Interviewer: The target is a bacterial phosphoesterase, and the site spans a helix, a strand and nearby loops.

Target sequence: MKFAIVSDTHDNMANFNKAIDFLNSQKITTMLHCGDICNQQTIDEAVKKFKGQIYFVRGNGDFDLLDIPETMEIELGGNPSAGLRARKIFFNHYPDIAKQAAESGKYDLVFYGHTHKPWEEKIGNPSTSLRASCRLVNPGELAGQRYKSCFAIYDTESDKLQLKILEMI

Starting nanobody, numbered sequentially: EVQLVESGGGLVQAGESLRLSCAASGSIGSSVPFGWYRQPPGKQREGVAAIYGNGTALYAESVKGRFAISKANAKNTVYLQMNSLRPEDTAVYYCKVRIGWRQYWGQGTQVTVSS

This is the structural model for those sequences.
């Protein structure tokens, strides 16, 4: 399955809507939002527009979205008949919490936000000396405040992560 | 389908207290977060308090020490005890529950605090 990872919307509904329109056109029905949404109206409009499920975590700019958790664990994908195991995912807003989760050995993928910088790092398992046991990923920012507006799409079948720059879609 | 019904709003004097209730009906599971939001006159809806399944409570800075959220699990009911009310607390108060990726809102209850 494919799912989207977005972050740091900062009430930029124009950019969020453009990303949602693209994801709907691609029939991607699962989105992980790594925080800094910044108000409840943005959530309400996104949930209404997106043809699927949006999972939110709370960032530093979401100080009054108190019922949204700071961290989330989710399992996505998997197909036992094709020998594909579900991906164990942790996501939150903060880099330090995300890195600790990636180092725990519990997750295949860890997503975060906050820095607005699209980034990928492979975290090895200390006990096996393997180069990559977890992918630690920041999808960048939808707001376009510090960098070009972007988000990520991950495919659980191919293990491919794609950065989507908003102006190029 | 989940339905939320708020109650306990009204007109009070500054410094008085009110207790809001939010009763949930339908299938909501045992450990869902509840939130209280409010919409002051002419303003956007803002978060006030939330309670998680493990009993952890969070508050907006403007209400810390004055408001207390609690949960009666056996009744699927959440309460907001509002003490030392101020005219600035005047708003429509909404209950919210989050079940996975879904959110549900109550209809709201008016709280008016006169000086």
């Amino acid at each position: 399955m494919k799912f989207a990872i977005v972050s740091d919307t900062h009430d930029n509904m124009a950019n969020f809507n453009k990303a949602i329109d693209f994801l709907n056109s691609q029939k991607i029905t699962t989105m992980l939002h790594c925080g800094d949404i910044c108000n409840q109206q943005t959530i309400d409009e996104a949930v209404k527009k997106f043809k699927g499920q949006i999972y939110f975590v709370r960032g530093n700019g979401d100080f009054d979205l108190l019922d949204i958790p700071e961290t989330m664990e989710i399992e996505l994908g998997g197909n036992p008949s094709a020998g594909l195991r579900a991906r164990k995912i942790f996501f939150n807003h903060y880099p330090d919490i995300a890195k600790q989760a990636a180092e725990s050995g519990k997750y295949d993928l860890v997503f975060y936000g906050h820095t607005h910088k699209p980034w990928e790092e492979k975290i090895g398992n200390p006990s096996t000396s393997l180069r990559a046991s977890c992918r630690l990923v920041n999808p960048g920012e939808l707001a376009g405040q510090r960098y070009k507006s972007c988000f990520a799409i991950y495919d659980t079948e191919s293990d491919k992560l794609q950065l989507k720059i908003l102006e190029m879609i | 389908e989940v339905q939320l019904v708020e109650s306990g709003g009204g007109l009070v004097q500054a410094g008085e207290s009110l207790r809001l209730s939010c009763a949930a009906s339908g299938s909501i599971g045992s450990s869902v977060p509840f939130g209280w939001y409010r919409q002051p006159p002419g303003k956007q809806r803002e978060g006030v308090a939330a309670i998680y399944g493990n009993g952890t409570a969070l508050y907006a800075e403007s209400v810390k020490g004055r408001f207390a959220i609690s949960k009666a699990n056996a009744k699927n009911t959440v309460y907001l005890q509002m003490n030392s009310l101020r005219p600035e607390d005047t708003a429509v108060y909404y209950c919210k529950v989050r079940i996975g990726w879904r959110q549900y809102w109550g209809q709201g209850t008016q709280v008016t605090v006169s000086s």

How do they meet?

Designer: Structures and outcomes are computed rather than measured, with each effect reflecting how a model rates the predicted interface. In the starting baseline, the nanobody's Tyr37, Lys96 and Arg98 gather around target Asp67, while CDR2 covers target Leu66.

Interviewer: What comes of mutating the nanobody's Gly29 to Ser, Val32 to Ala and Arg98 to Gly?

Designer: Predicted affinity decreases. Neither CDR1 position makes steady contact, but Gly98 in CDR3 gives up a salt bridge to target Asp67. Removing that side chain entirely may be the cost.

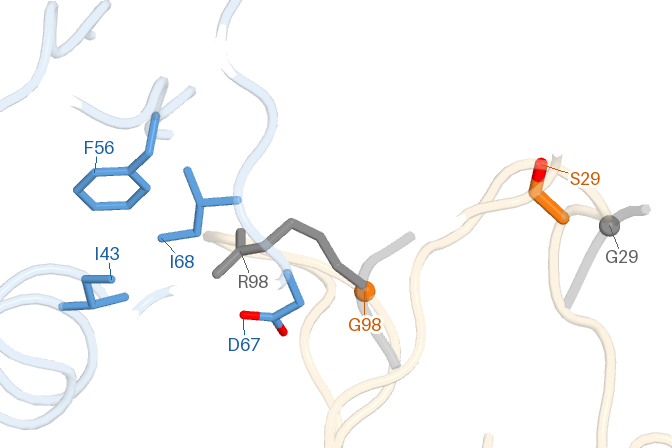
Arg98 to Gly and Gly29 to Ser, with old side chains gray, new ones orange and target residues, including Asp67, blue. Only one of the repeated predictions is pictured each time, with dashes for its possible hydrogen bonds; a bond that most other predictions lack is treated as absent in the text.

Interviewer: And Leu58 to Ile, Lys96 to Trp and Arg98 to Glu?

Designer: Predicted affinity falls sharply, leaving no reliable pose. Both salt bridges to target Asp67 lose their positive partners, and glutamate could repel that aspartate.

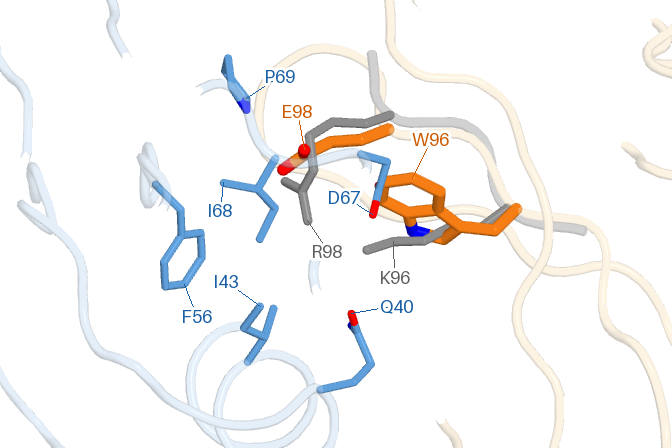
Arg98 to Glu and Lys96 to Trp, overlaid on the baseline pose by target Gln40 and Asp67.

Interviewer: Within CDR2, Tyr52 to Phe, Leu58 to Ile and Tyr59 to His?

Designer: This design is predicted to bind more weakly. Phe52 still rests against target Asp67 but lacks the hydroxyl that hydrogen-bonds to the target backbone at Leu66 and Ile68, a plausible cause. Ile58 keeps its contact with target Leu66.

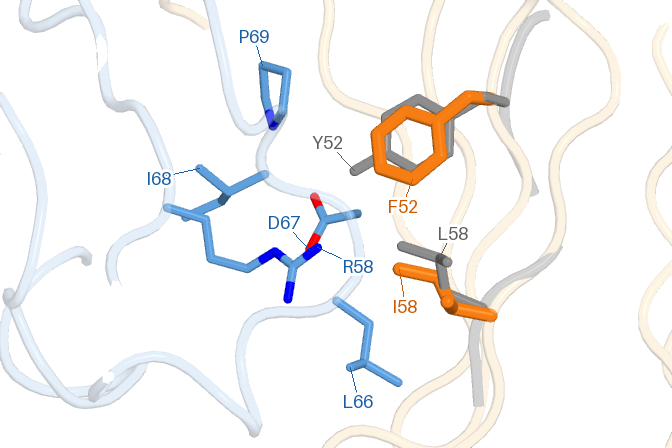
Tyr52 to Phe and Leu58 to Ile, with target Leu66, Asp67 and Ile68.

Interviewer: What about Ala50 to Met, Leu58 to Asp and Gln103 to Leu?

Designer: Modelled binding is far weaker, and placement uncertain. Methionine may crowd the target loop, aspartate poorly suits target Leu66, and leucine cannot reproduce Gln103's hydrogen bonds to target Gln40 and Asp44.

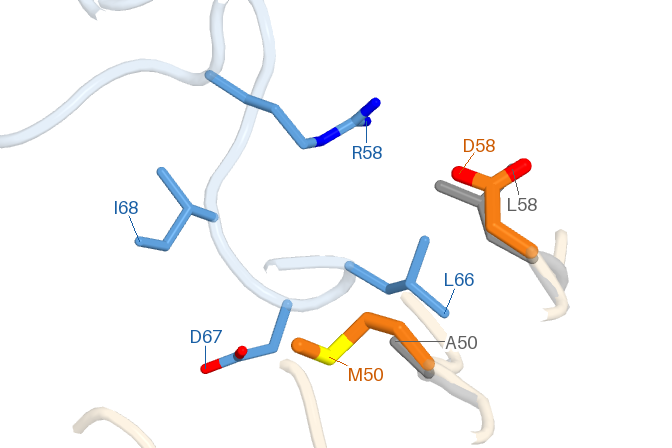
Ala50 to Met and Leu58 to Asp, overlaid on the baseline pose by target Leu66.

Interviewer: Tyr59 to Phe, Lys96 to Tyr and Trp101 to Pro?

Designer: Expected affinity drops steeply, with no dependable pose. In the baseline, Lys96 bonds to target Gln40 and Asp67, and Trp101 lies against target Gln53 and Tyr55. Losing the lysine's charge could matter, though the mutations cannot be separated.

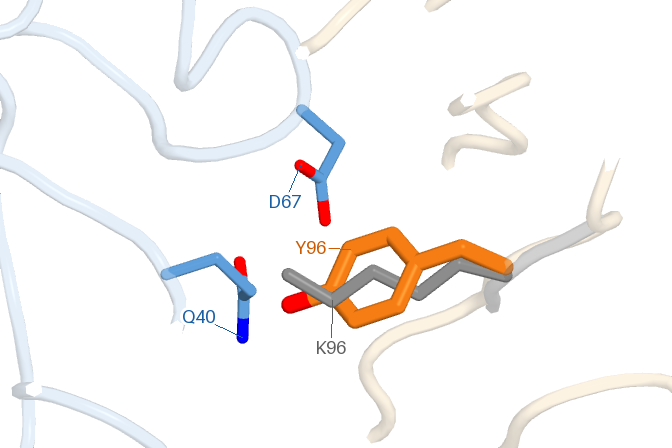
Lys96 to Tyr, overlaid on the baseline pose by target Gln40 and Asp67.

Interviewer: How about Phe34 to Tyr, Tyr52 to Ile and Tyr59 to Lys?

Designer: Much weaker binding is predicted, and the pose is unresolved. Positions 34 and 59 only graze the target in the baseline, so suspicion falls on losing Tyr52's hydrogen bonds.

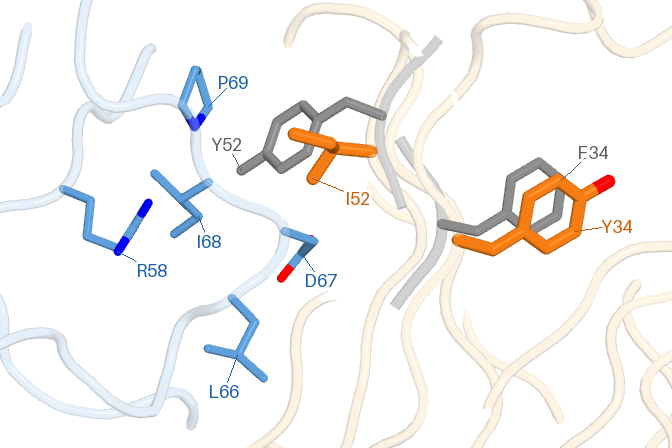
Tyr52 to Ile and Phe34 to Tyr, with target Leu66, Asp67 and Ile68.

Interviewer: Pro33 to Thr, Thr56 to Glu and Arg102 to Asp?

Designer: Predicted affinity decreases greatly. The contacts don't explain it, since Thr33 sits more closely against target Asp67 and other contacts appear. Added negative charge may be unfavorable near this acidic site.

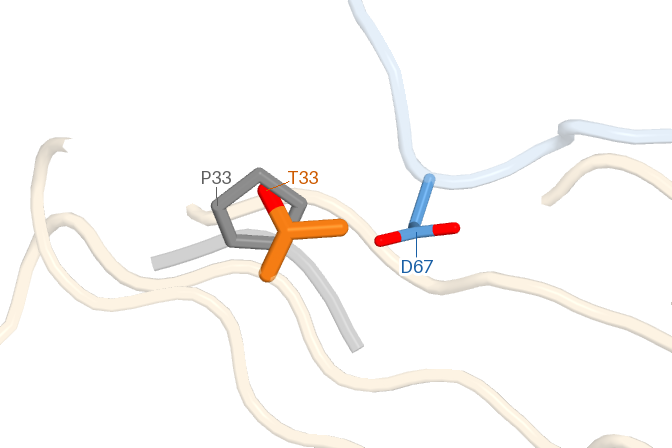
Pro33 to Thr, with target Asp67.

Interviewer: What of Pro33 to Leu, Gly35 to Val and Arg98 to Phe?

Designer: The design is expected to bind far more weakly and cannot be placed reliably. All three original residues border target Asp67, so branched and aromatic replacements together may crowd it.

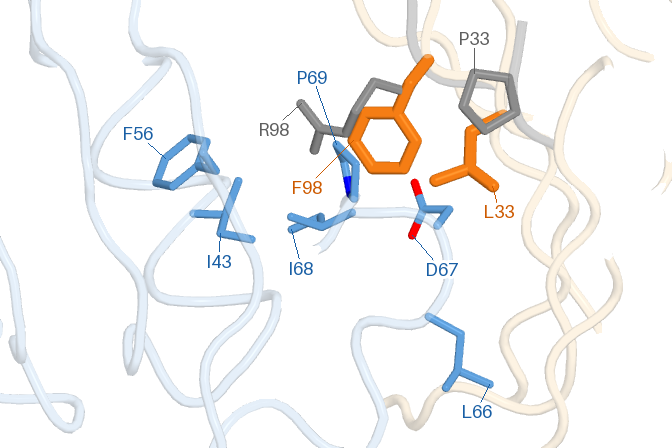
Arg98 to Phe and Pro33 to Leu, overlaid on the baseline pose by target Asp67.

Interviewer: Thr56 to Lys, Trp101 to Pro and Gln103 to Met?

Designer: There is a large decrease in predicted affinity, without a trustworthy pose. Thr56 has no steady contact to lose, but methionine is a poor substitute for Gln103's hydrogen bonds to the target helix. Proline's share is unclear.

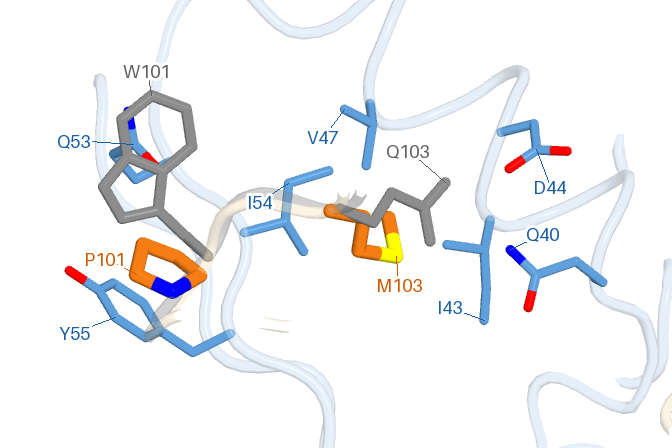
Trp101 to Pro and Gln103 to Met, with target Gln40, Asp44 and Tyr55.

Interviewer: And Gly35 to Ser, Tyr59 to Asn and Trp101 to Pro?

Designer: Predicted affinity increases, making this the new baseline. Ser35 in CDR1 presses against target Asp67, which glycine only brushes, perhaps filling a small gap. Pro101 keeps the contacts with target Gln53 and Tyr55, suggesting that the earlier proline designs suffer from their other mutations. Asn59 stays peripheral.

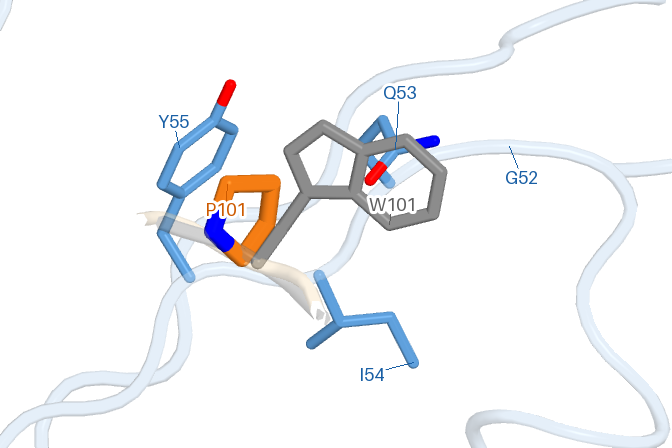
Trp101 to Pro, with target Gln53 and Tyr55.

Interviewer: From there, Ser35 to Arg, Leu58 to Phe and Arg98 to Tyr?

Designer: Computed affinity is much lower, and the pose is uncertain. Arginine may not fit serine's space beside target Asp67, while the new rings could disturb packing at target Leu66 and Ile68.

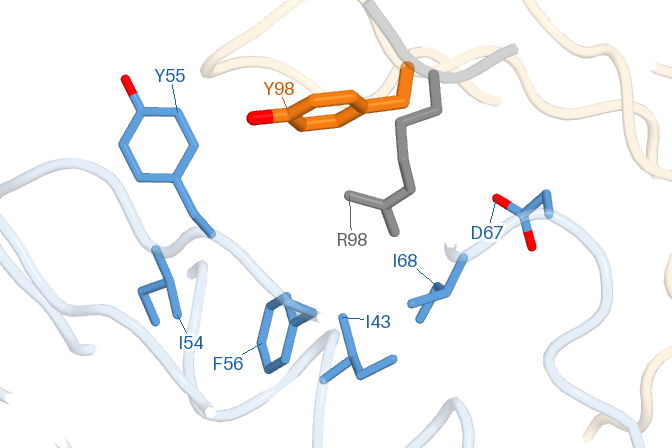
Arg98 to Tyr, overlaid on the baseline pose by target Asp67 and Ile68.

Interviewer: Ala50 to Gly, Leu58 to Ile and Pro101 to Ile?

Designer: Predicted binding weakens greatly, with no clear placement. Glycine removes the methyl group touching target Leu66 and Asp67, and the isoleucines reshape existing contacts, so poorer packing is plausible.

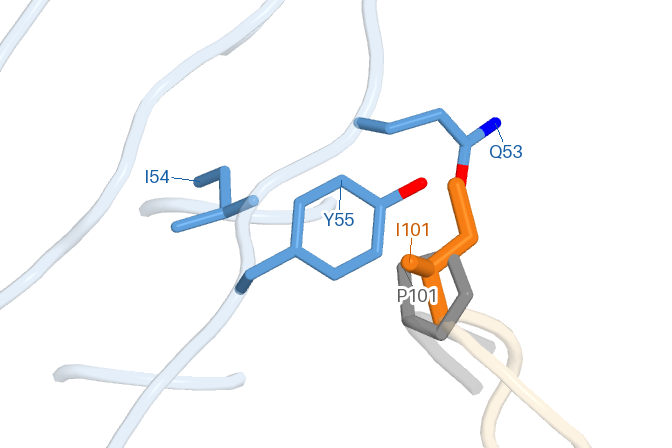
Pro101 to Ile, overlaid on the baseline pose by target Gln53 and Tyr55.

Interviewer: What happens with Pro33 to Arg, Ala50 to Tyr and Lys96 to Arg?

Designer: Expected affinity plunges, and no reliable pose emerges. Position 96 stays positive, but every mutation enlarges a side chain near target Asp67, which suggests crowding.

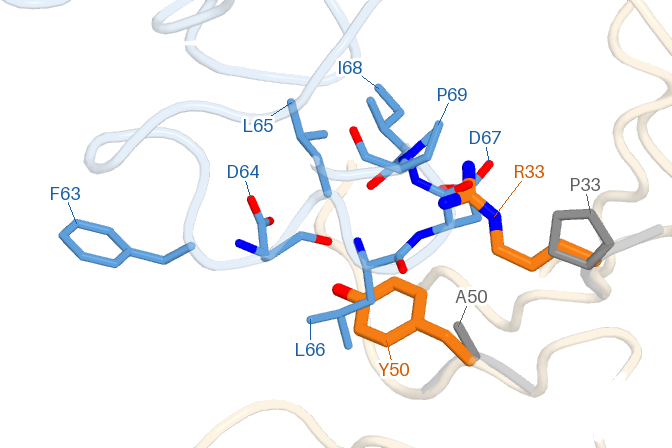
Ala50 to Tyr and Pro33 to Arg, overlaid on the baseline pose by target Leu66 and Asp67.

Interviewer: Tyr52 to Trp, Arg98 to Lys and Arg102 to Asn?

Designer: This is predicted to bind far more weakly, in no settled orientation. Lys98 retains the charge and Arg102 is marginal, so the likelier cause is tryptophan, which is bulkier and lacks the hydroxyl that reaches target Leu66's backbone.

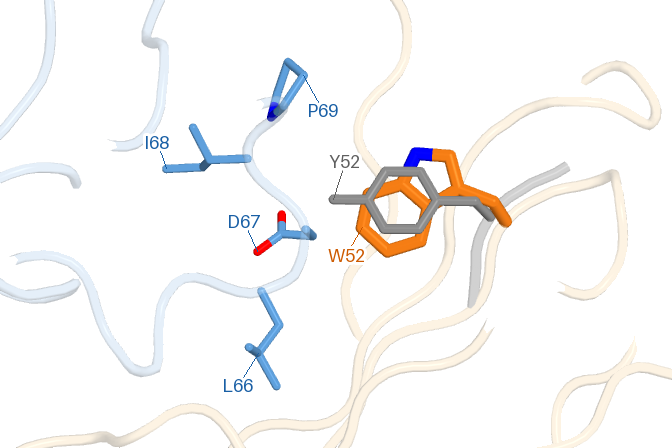
Tyr52 to Trp, overlaid on the baseline pose by target Leu66 and Asp67.

Interviewer: And Ser35 to Gly, Thr56 to Ile and Ile99 to Leu?

Designer: Predicted affinity decreases. Positions 56 and 99 make no steady contact before or after, while Gly35 loses the packing against target Asp67. That supports a role for serine without isolating it.

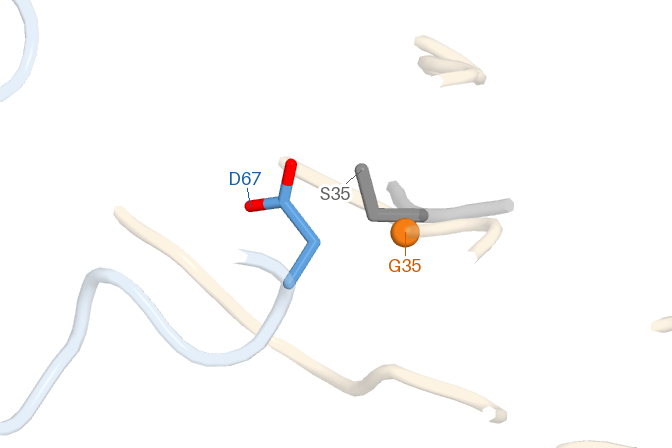
Ser35 to Gly, with target Asp67.

Interviewer: Pro33 to Tyr, Tyr52 to Thr and Arg98 to Asn?

Designer: Modelled affinity falls a long way, leaving the pose in doubt. Threonine is probably too short to reach the target backbone as Tyr52 does, and the other mutations alter the surroundings of target Asp67.

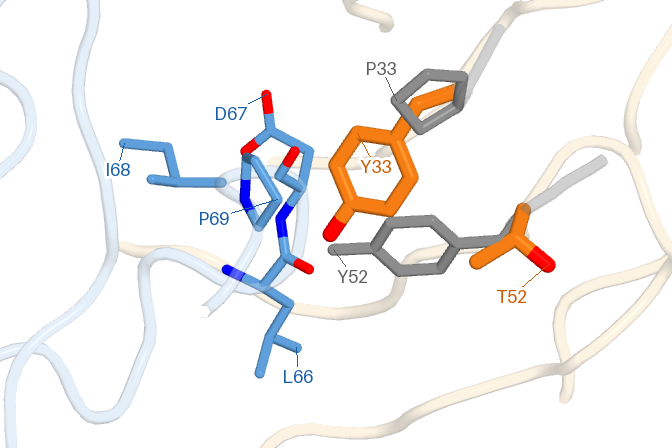
Tyr52 to Thr and Pro33 to Tyr, overlaid on the baseline pose by target Leu66 and Asp67.

Interviewer: How about Ser35 to Arg, Arg98 to His and Arg102 to Lys?

Designer: Far weaker binding is expected, with no dependable pose. Arg35 again may overfill the space beside target Asp67, and histidine is unlikely to keep Arg98's salt bridge.

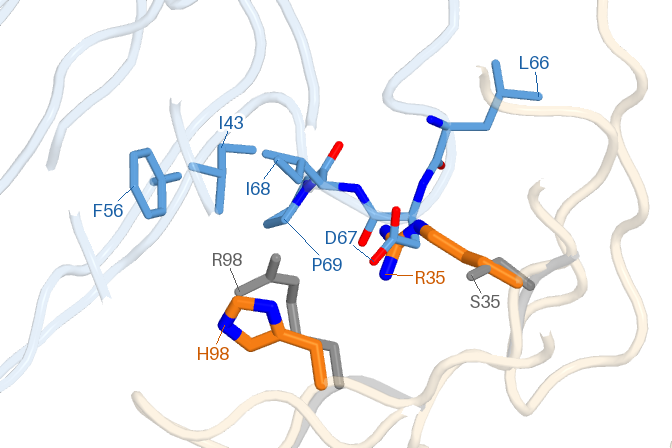
Arg98 to His and Ser35 to Arg, overlaid on the baseline pose by target Asp67.

Interviewer: And Pro33 to Ile, Phe34 to Trp and Arg98 to Leu?

Designer: This design is predicted to bind more tightly and becomes the baseline. Ile33 lies against target Asp67, where proline barely reaches, and Trp34 makes no steady contact. Leu98 gives up the salt bridge, and two framework hydrogen bonds go, but Ser35 now hydrogen-bonds to target Asp67 and Tyr52 meets target Pro69. A closer fit may outweigh those losses, though no single mutation can be credited.

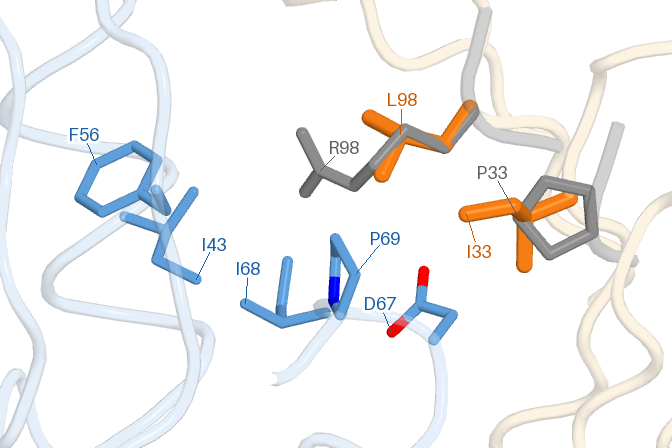
Arg98 to Leu and Pro33 to Ile, with target Asp67 and Ile68.

Interviewer: Which design is best overall?

Designer: That one, carrying Ile33, Trp34, Ser35, Asn59, Leu98 and Pro101. Its interface is confidently modelled, and its predicted affinity is far above the starting design's.

Final sequence: EVQLVESGGGLVQAGESLRLSCAASGSIGSSVIWSWYRQPPGKQREGVAAIYGNGTALNAESVKGRFAISKANAKNTVYLQMNSLRPEDTAVYYCKVLIGPRQYWGQGTQVTVSS

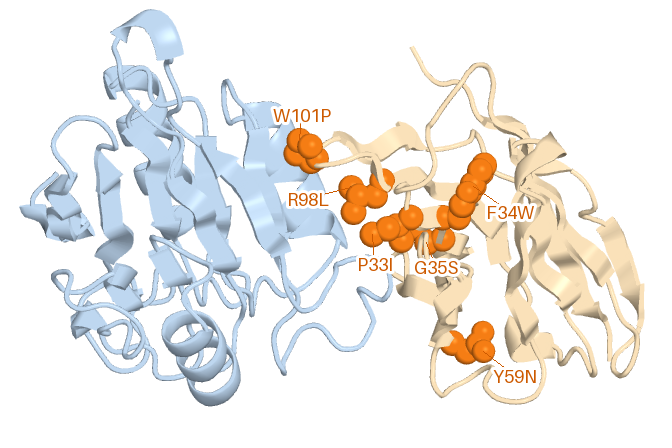
The final complex, with the target pale blue, the nanobody pale orange and mutated side chains as orange spheres.

Interviewer: What does this target want from a binder?

Designer: The predictions favor enclosing target Asp67 with a positive Lys96, hydroxyls from Ser35 and Tyr37, and packing from Ile33. Along the same target loop, they favor a small Ala50, a hydrophobic Leu58 and Tyr52's hydroxyl for the backbone. Polar Gln103 and aromatic Trp105 meet the target helix, and proline suffices at 101 against the strand. Position 98 need not be charged. Judging from combined mutations, the things to avoid are bulk at 35 or 50, added acidic residues, and replacing Tyr52, Lys96 or Gln103.